# Swapping side chains on a nanobody against a Paramecium protein

The target is a ubiquitin-like domain-containing protein from Paramecium: MGICTNKQYAQASEPPQNHRQNRLYLNYQQLANINHPLNVNHKYNNYFHIIPDTTVGKGIKMTNQYTSRLSREEWLEKRKEFWESRVEGERVYWQSIQKAIEEQDEANAQAILNACDLKLVNNSIQLLYDTSMHKYDVPVFMINEPQSFPSTKFCDAGLIQDFQETELKIKVRSNKLPQDFEIVTHTNQSVADLKTKVQESSPGIDQCRLFFKGREMKNHHLIGNYQLKDGEMVQAFM

The starting nanobody, numbered sequentially along its chain: DVQLQASGGGSVQAGGSLRLSCVASQNISGFFAVGWYRQVPGSQRERVALIFMKLTAYAGSVEGRFTISRDNAKNSIYLQMNNLKPEDSAVYYCRAVGLEIYWGQGTQVTVSS

This is the structural model for those sequences.
Amino acid sequence: MGICTNKQYAQASEPPQNHRQNRLYLNYQQLANINHPLNVNHKYNNYFHIIPDTTVGKGIKMTNQYTSRLSREEWLEKRKEFWESRVEGERVYWQSIQKAIEEQDEANAQAILNACDLKLVNNSIQLLYDTSMHKYDVPVFMINEPQSFPSTKFCDAGLIQDFQETELKIKVRSNKLPQDFEIVTHTNQSVADLKTKVQESSPGIDQCRLFFKGREMKNHHLIGNYQLKDGEMVQAFM
Amino acid sequence: DVQLQASGGGSVQAGGSLRLSCVASQNISGFFAVGWYRQVPGSQRERVALIFMKLTAYAGSVEGRFTISRDNAKNSIYLQMNNLKPEDSAVYYCRAVGLEIYWGQGTQVTVSS
């Protein structure tokens, strides 16, 4: 401890000296291994594929390279979802981590983390811990760009585009109307087409968001992709 | 080359209040964080309170009793300590973090039962 000076240089990575904390740190080192079955990146395997024995980035932001099934726009949205869905740990520390990731200067990034007493595992921003030893897992797609972005949107690539014309009678519940109403549609019609029919049944409505089982239905999807059955309820937010 | 001057420490009976002040020799309004730490002989220095950007964090043992604040016009950092307990006795250090970390010299707080 530099008690002879009022100044301490920024340093984001030192192992703990406490025996119990050191055991936690060693467990975190194992978890931070990209090949570990519980490494955070495996939660995103449907979107991103980590390339073994590769390196991209610099300093605390060095990671494996990865490929992306998501377009740049979808990747940006996934990153926004990540920041907005953090319920573990402390908000102040996640803000510090976000700011450090956004900072291009290595010394500034380390200073931002040190401002909150955050420590790095393996000198990498992929896994940090706070003074209470709570860990903060940061997947690679939050740190570095993939090797490339596909030009085709991922949400389009997995969709069935050739449905039989099968009639569906569905119920619509609107936040603006007192009673549910029924709409006839077909599995080979788009969600955009369905929204037009809903708006025609609800004069004066210029916008319509449809939800099925809590998930928003996207305009360019064919209705058959949602596996709706006769009599099922779709919620309309107008 | 930023110097922090801590003051406001002293002796107080349990249940009492103290307000610590820390004045910086230069403008620190653009720094990433400011905070207060404390240390009892034989123990590691522990964080008591932190301001990072617009967010605050407190050690669990002081939450609800201590309030950190700053006055950028006066280059000052404050710690209002209410309902003090004997276990709050320590040397209190202010800290400011820009590109480098700066510490104050400390101010002693002693809480008697």

Every structure and outcome here is a computed prediction, untested by experiment.

## Around target residues A111 to D117

We begin with L50R and I101T together. The binder's L50, in CDR2, rests against target C116, while I101, in CDR3, touches target Q8 and shares a backbone hydrogen bond with it. The pair is predicted to render the binder far less potent. No reliable bound arrangement emerges. A charged arginine probably suits the nonpolar C116 contact badly, though either swap could be responsible.

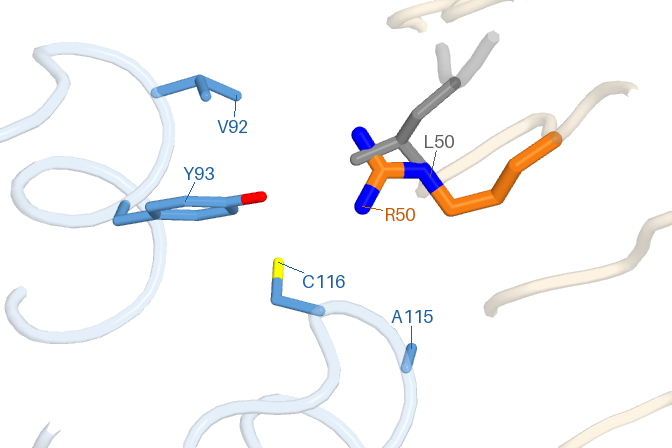
L50R beside target V92, Y93, A115 and C116, with the old side chain gray, the new one orange and target residues blue. The close-ups each come from a single predicted structure, whose polar contacts are dashed; only those that persist from model to model count as bonds in the text.

Next comes R95W. This CDR3 arginine hydrogen-bonds to the backbone of target N114 and A115 and forms a salt bridge with D117. With tryptophan there, we likely have a much poorer binder than the starting design, still the current lead. Its placement is uncertain, presumably because a neutral ring cannot replace arginine's charge and spread of hydrogen-bond donors.

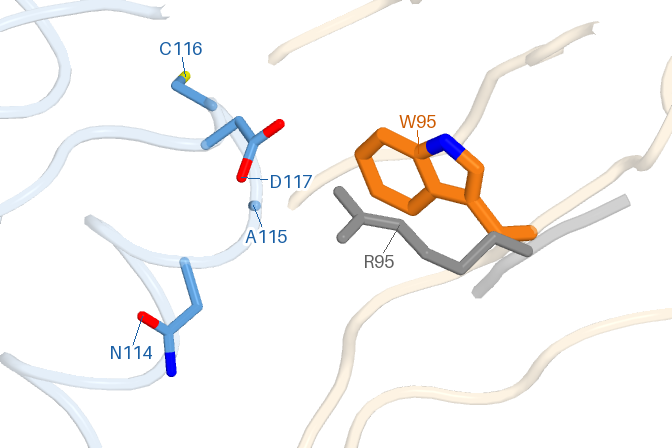
R95W with target N114, A115, C116 and D117.

In CDR1, F32G removes a ring that lies against target A111 and I112. The predicted effect on binding is severely detrimental, and the complex has no dependable geometry. Glycine probably leaves that hydrophobic patch uncovered, and may also loosen the loop.

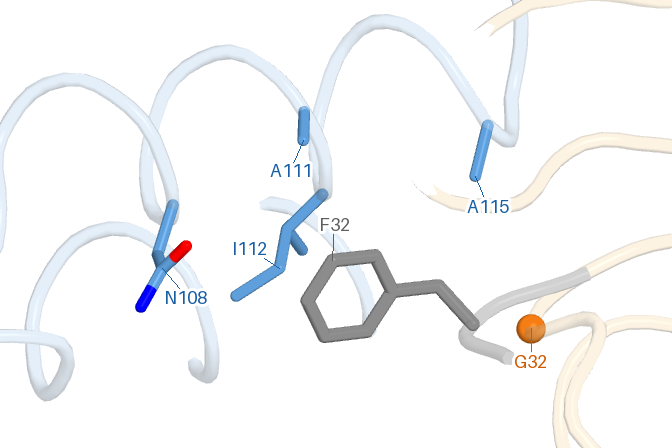
F32G near target N108, A111, I112 and A115.

## CDR2 and the target's helical surface

F52R replaces a CDR2 ring nestled among target V92, Q95, S96, I112, A115 and C116. The mutation sharply compromises predicted affinity, leaving no trustworthy binding mode. This site is largely nonpolar, so burying a charge there is likely costly.

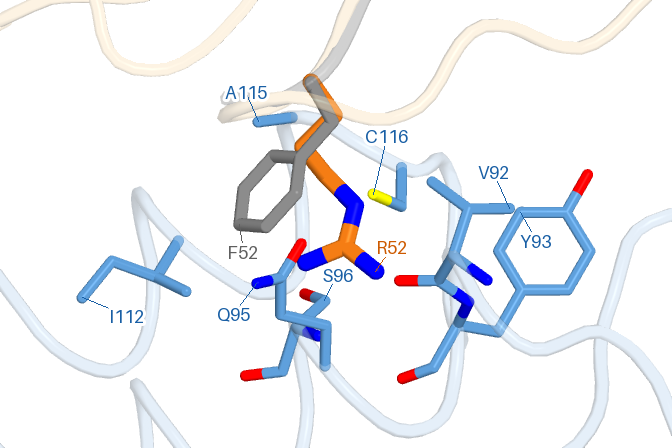
F52R, laid onto the earlier design's pose, among target V92, Y93, Q95, S96, I112, A115 and C116.

Two positions along, K54D reverses the charge of a residue with no steady target contact. It renders the binder more potent in the prediction, and this variant becomes the current lead. The aspartate has no steady partner either, and the binder's R95 loses its hydrogen bond to target N114, so contacts don't explain the gain. Negative charge may suit a surface bearing target R91 and K99, but that is conjecture.

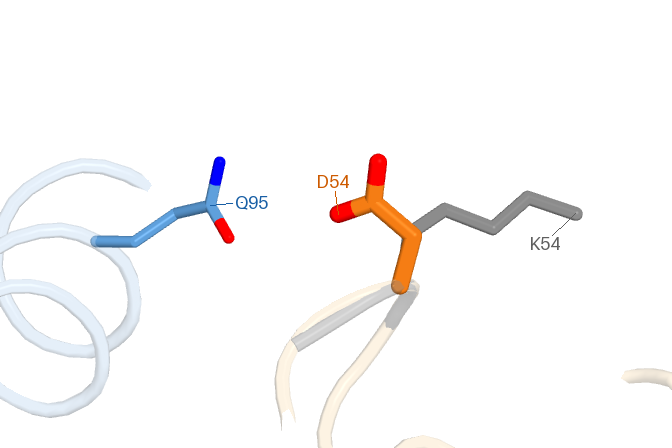
K54D with target Q95.

## Near target A115 and C116

Now V97A shortens a CDR3 side chain touching target A115. The result is likely a better binder than the current lead, and we carry it forward. Alanine still touches A115. The binder's F52 trades target A115 for K99, its A57 reaches V92, and its R95 regains the bond to N114. Meanwhile, framework R47 loses its hydrogen bond to the target's C116 backbone and its salt bridge with D117. The smaller side chain perhaps lets the surfaces settle together differently.

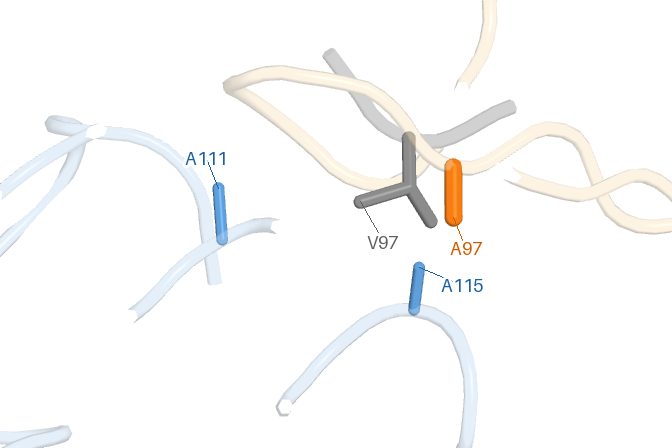
V97A beside target A111 and A115.

L50I and F52P come as a pair. The binder's L50 touches target C116, and its F52 now spans V92, Q95, S96, K99, I112 and C116. Their predicted effect on binding is strongly detrimental. Isoleucine keeps C116, but proline reaches only V92 and C116. The binder shifts, picking up target N108, A107 and Y9 while losing R91. The missing ring is the likelier cause, although neither swap is tested alone.

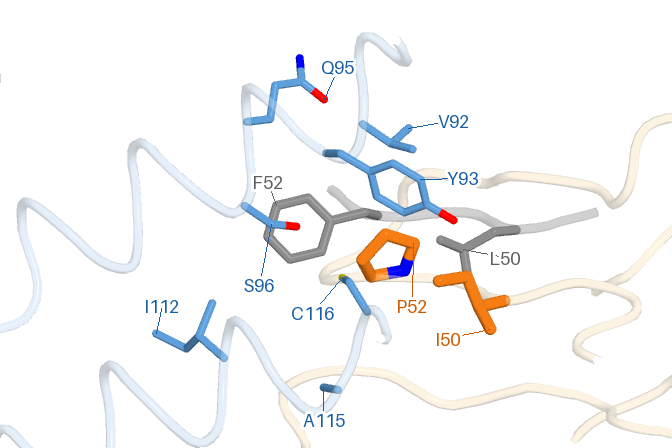
F52P and L50I with target V92, Y93, Q95, S96, I112, A115 and C116.

In CDR1, F32Y adds a hydroxyl to the ring on target A111 and I112, while V34F enlarges a residue with no steady target contact. Together they boost predicted affinity, and both join the current lead. Y32 covers the same patch, and F34 makes no steady contact. The binder's R47 recovers its bonds to target C116 and D117, while its Y37 sits less snugly against D117 and its A57 eases off V92. A subtle reseating may explain the gain, but we cannot credit either swap individually.

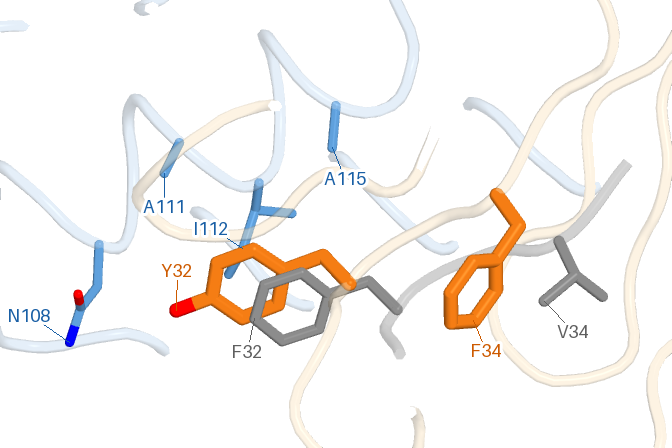
F32Y and V34F near target N108, A111, I112 and A115.

## CDR3 beside target N108 and K7

L99T and Y102R alter binder residues that lean on target N108 and K7, respectively. They are predicted to leave the binder neither more nor less potent, so the current lead stands. Threonine only grazes N108 and A111, and arginine finds no steady partner. The original contacts probably contribute little.

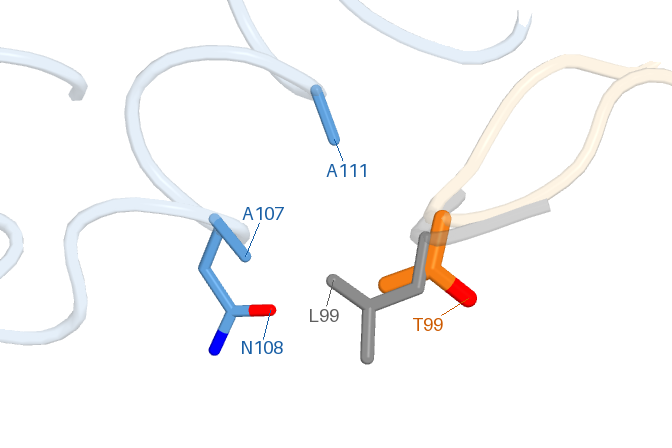
L99T beside target A107, N108 and A111.

## The CDR1 contact with target A115

A33M lengthens the binder's small side chain against target A115, and its companion Y102F removes the hydroxyl from the ring beside target K7. This is likely a far poorer binder than the current lead. Methionine still touches A115, but F102 has no steady contact. The binder's L50 moves from target C116 to V92 and Y93, and its R47 leaves C116 and D117 for a salt bridge with E90. Since the previous variant loses the same K7 contact without evident cost, crowding by methionine is the more plausible cause.

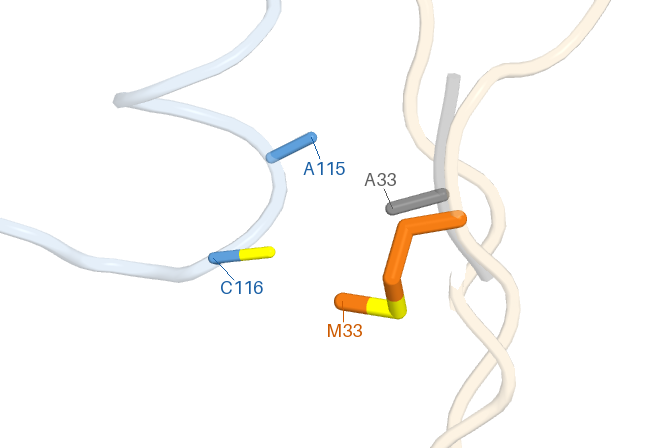
A33M with target A115 and C116.

A33Y, on its own, puts a ring in place of that alanine against target A115. The predicted effect on binding is heavily detrimental, with no convincing bound structure. Taken with the methionine variant, this suggests there is little room here.

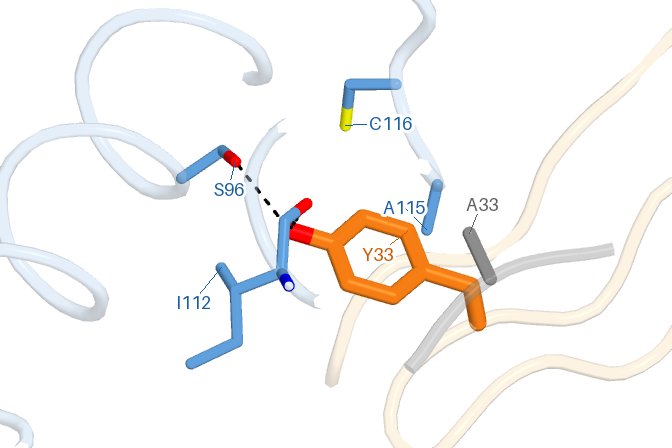
A33Y among target S96, I112, A115 and C116.

## The hollow between target V92 and I112

F52L changes the binder's ring in this hollow, while A57G trims a CDR2 residue that just brushes target V92 and Y93. The two greatly compromise predicted affinity, and the binder's position becomes uncertain. Glycine may loosen the backbone, but the arginine, proline and leucine variants all lack the ring at 52, suggesting that hydrophobicity without its broad, flat shape is insufficient.

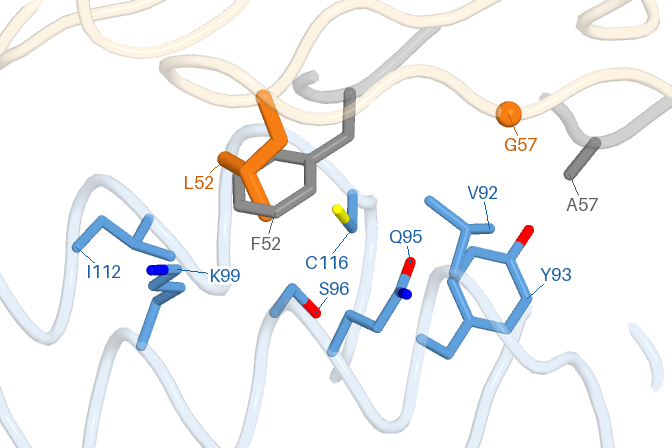
F52L and A57G with target V92, Y93, Q95, S96, K99, I112 and C116.

## Along the target helix from A107 to A115

Y32I replaces the binder's ring on target A111 and I112, and L99M replaces its leucine on N108. The pair is predicted to render the binder less potent. Isoleucine keeps both contacts and adds A115, while methionine moves to A107 and A111. The binder's L50 gains target Y93, but its R47 loses the bonds to C116 and D117. An aromatic at 32 may seat the binder better, though the methionine could share the blame.

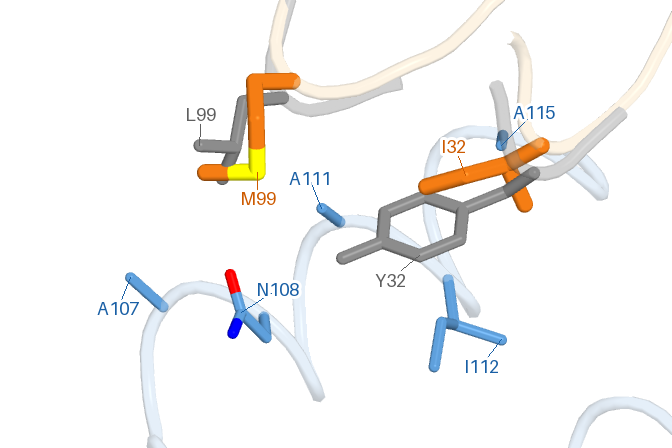
Y32I and L99M with target A107, N108, A111, I112 and A115.

G98P stiffens CDR3 at a glycine that only skims target A111. With proline, we likely have a poorer binder than the current lead. The new residue skims A111 too, but the binder's Y32 loses its contact there. Restricting the backbone may disturb how the two loops sit together.

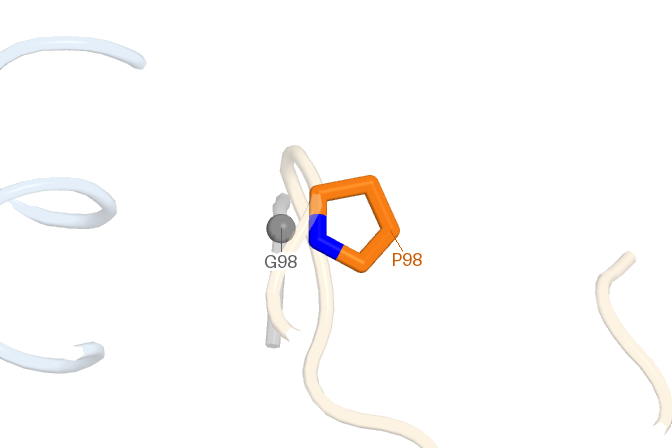
G98P, with no target residue close enough to be drawn.

L99I and I101L exchange isomers in CDR3, where L99 touches target N108 and I101 makes its backbone hydrogen bond with Q8. The predicted effect on binding is neutral, and the current lead stays. Both interactions survive, and L101 also rests against Q8. Branching probably matters little here, particularly for a bond made by the backbone.

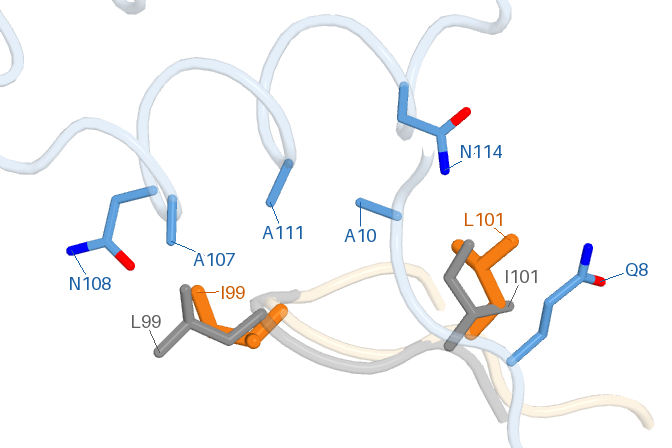
L99I and I101L with target Q8, A10, A107, N108, A111 and N114.

## What this target asks of a binder

The best design carries F32Y, V34F, K54D and V97A. It is predicted to bind far better than the start, with a confidently modelled interface.

Its sequence is: DVQLQASGGGSVQAGGSLRLSCVASQNISGFYAFGWYRQVPGSQRERVALIFMDLTAYAGSVEGRFTISRDNAKNSIYLQMNNLKPEDSAVYYCRAAGLEIYWGQGTQVTVSS

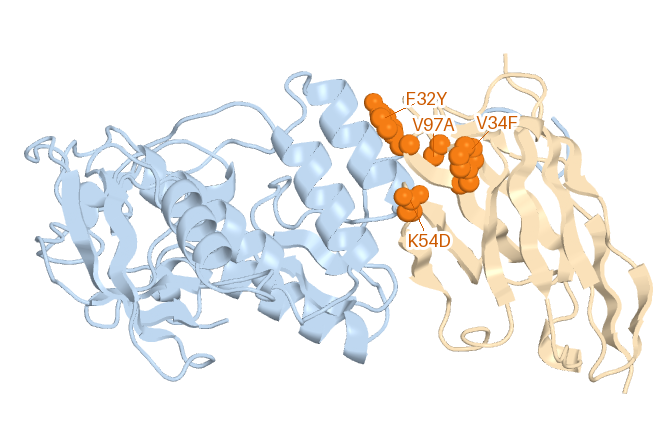
The whole final complex, with the target pale blue, the binder pale orange and side chains that differ from the start as orange spheres.

The predictions favor an aromatic at binder position 32, over target A111 and I112, and phenylalanine at 52, between V92, I112 and C116. Against target A115 they favor small side chains, with alanine at both 33 and 97. The design also retains leucine at 50, against target C116.

Beside this nonpolar center, they favor arginine at binder position 95, engaging target D117 and the neighboring backbone. The binder's Y37 and R47 also engage D117, although R47's salt bridge can lapse in an improved variant. Aspartate at 54 is preferred to lysine for reasons that remain unclear, and phenylalanine at 34 is supported only alongside Y32.

Binder positions 99, 101 and 102 appear more forgiving, with the backbone at 101 holding target Q8. What the predictions discourage is losing either central ring, adding bulk at 33, placing proline at 98, giving up the arginine at 95 or pushing charge into the hydrophobic center.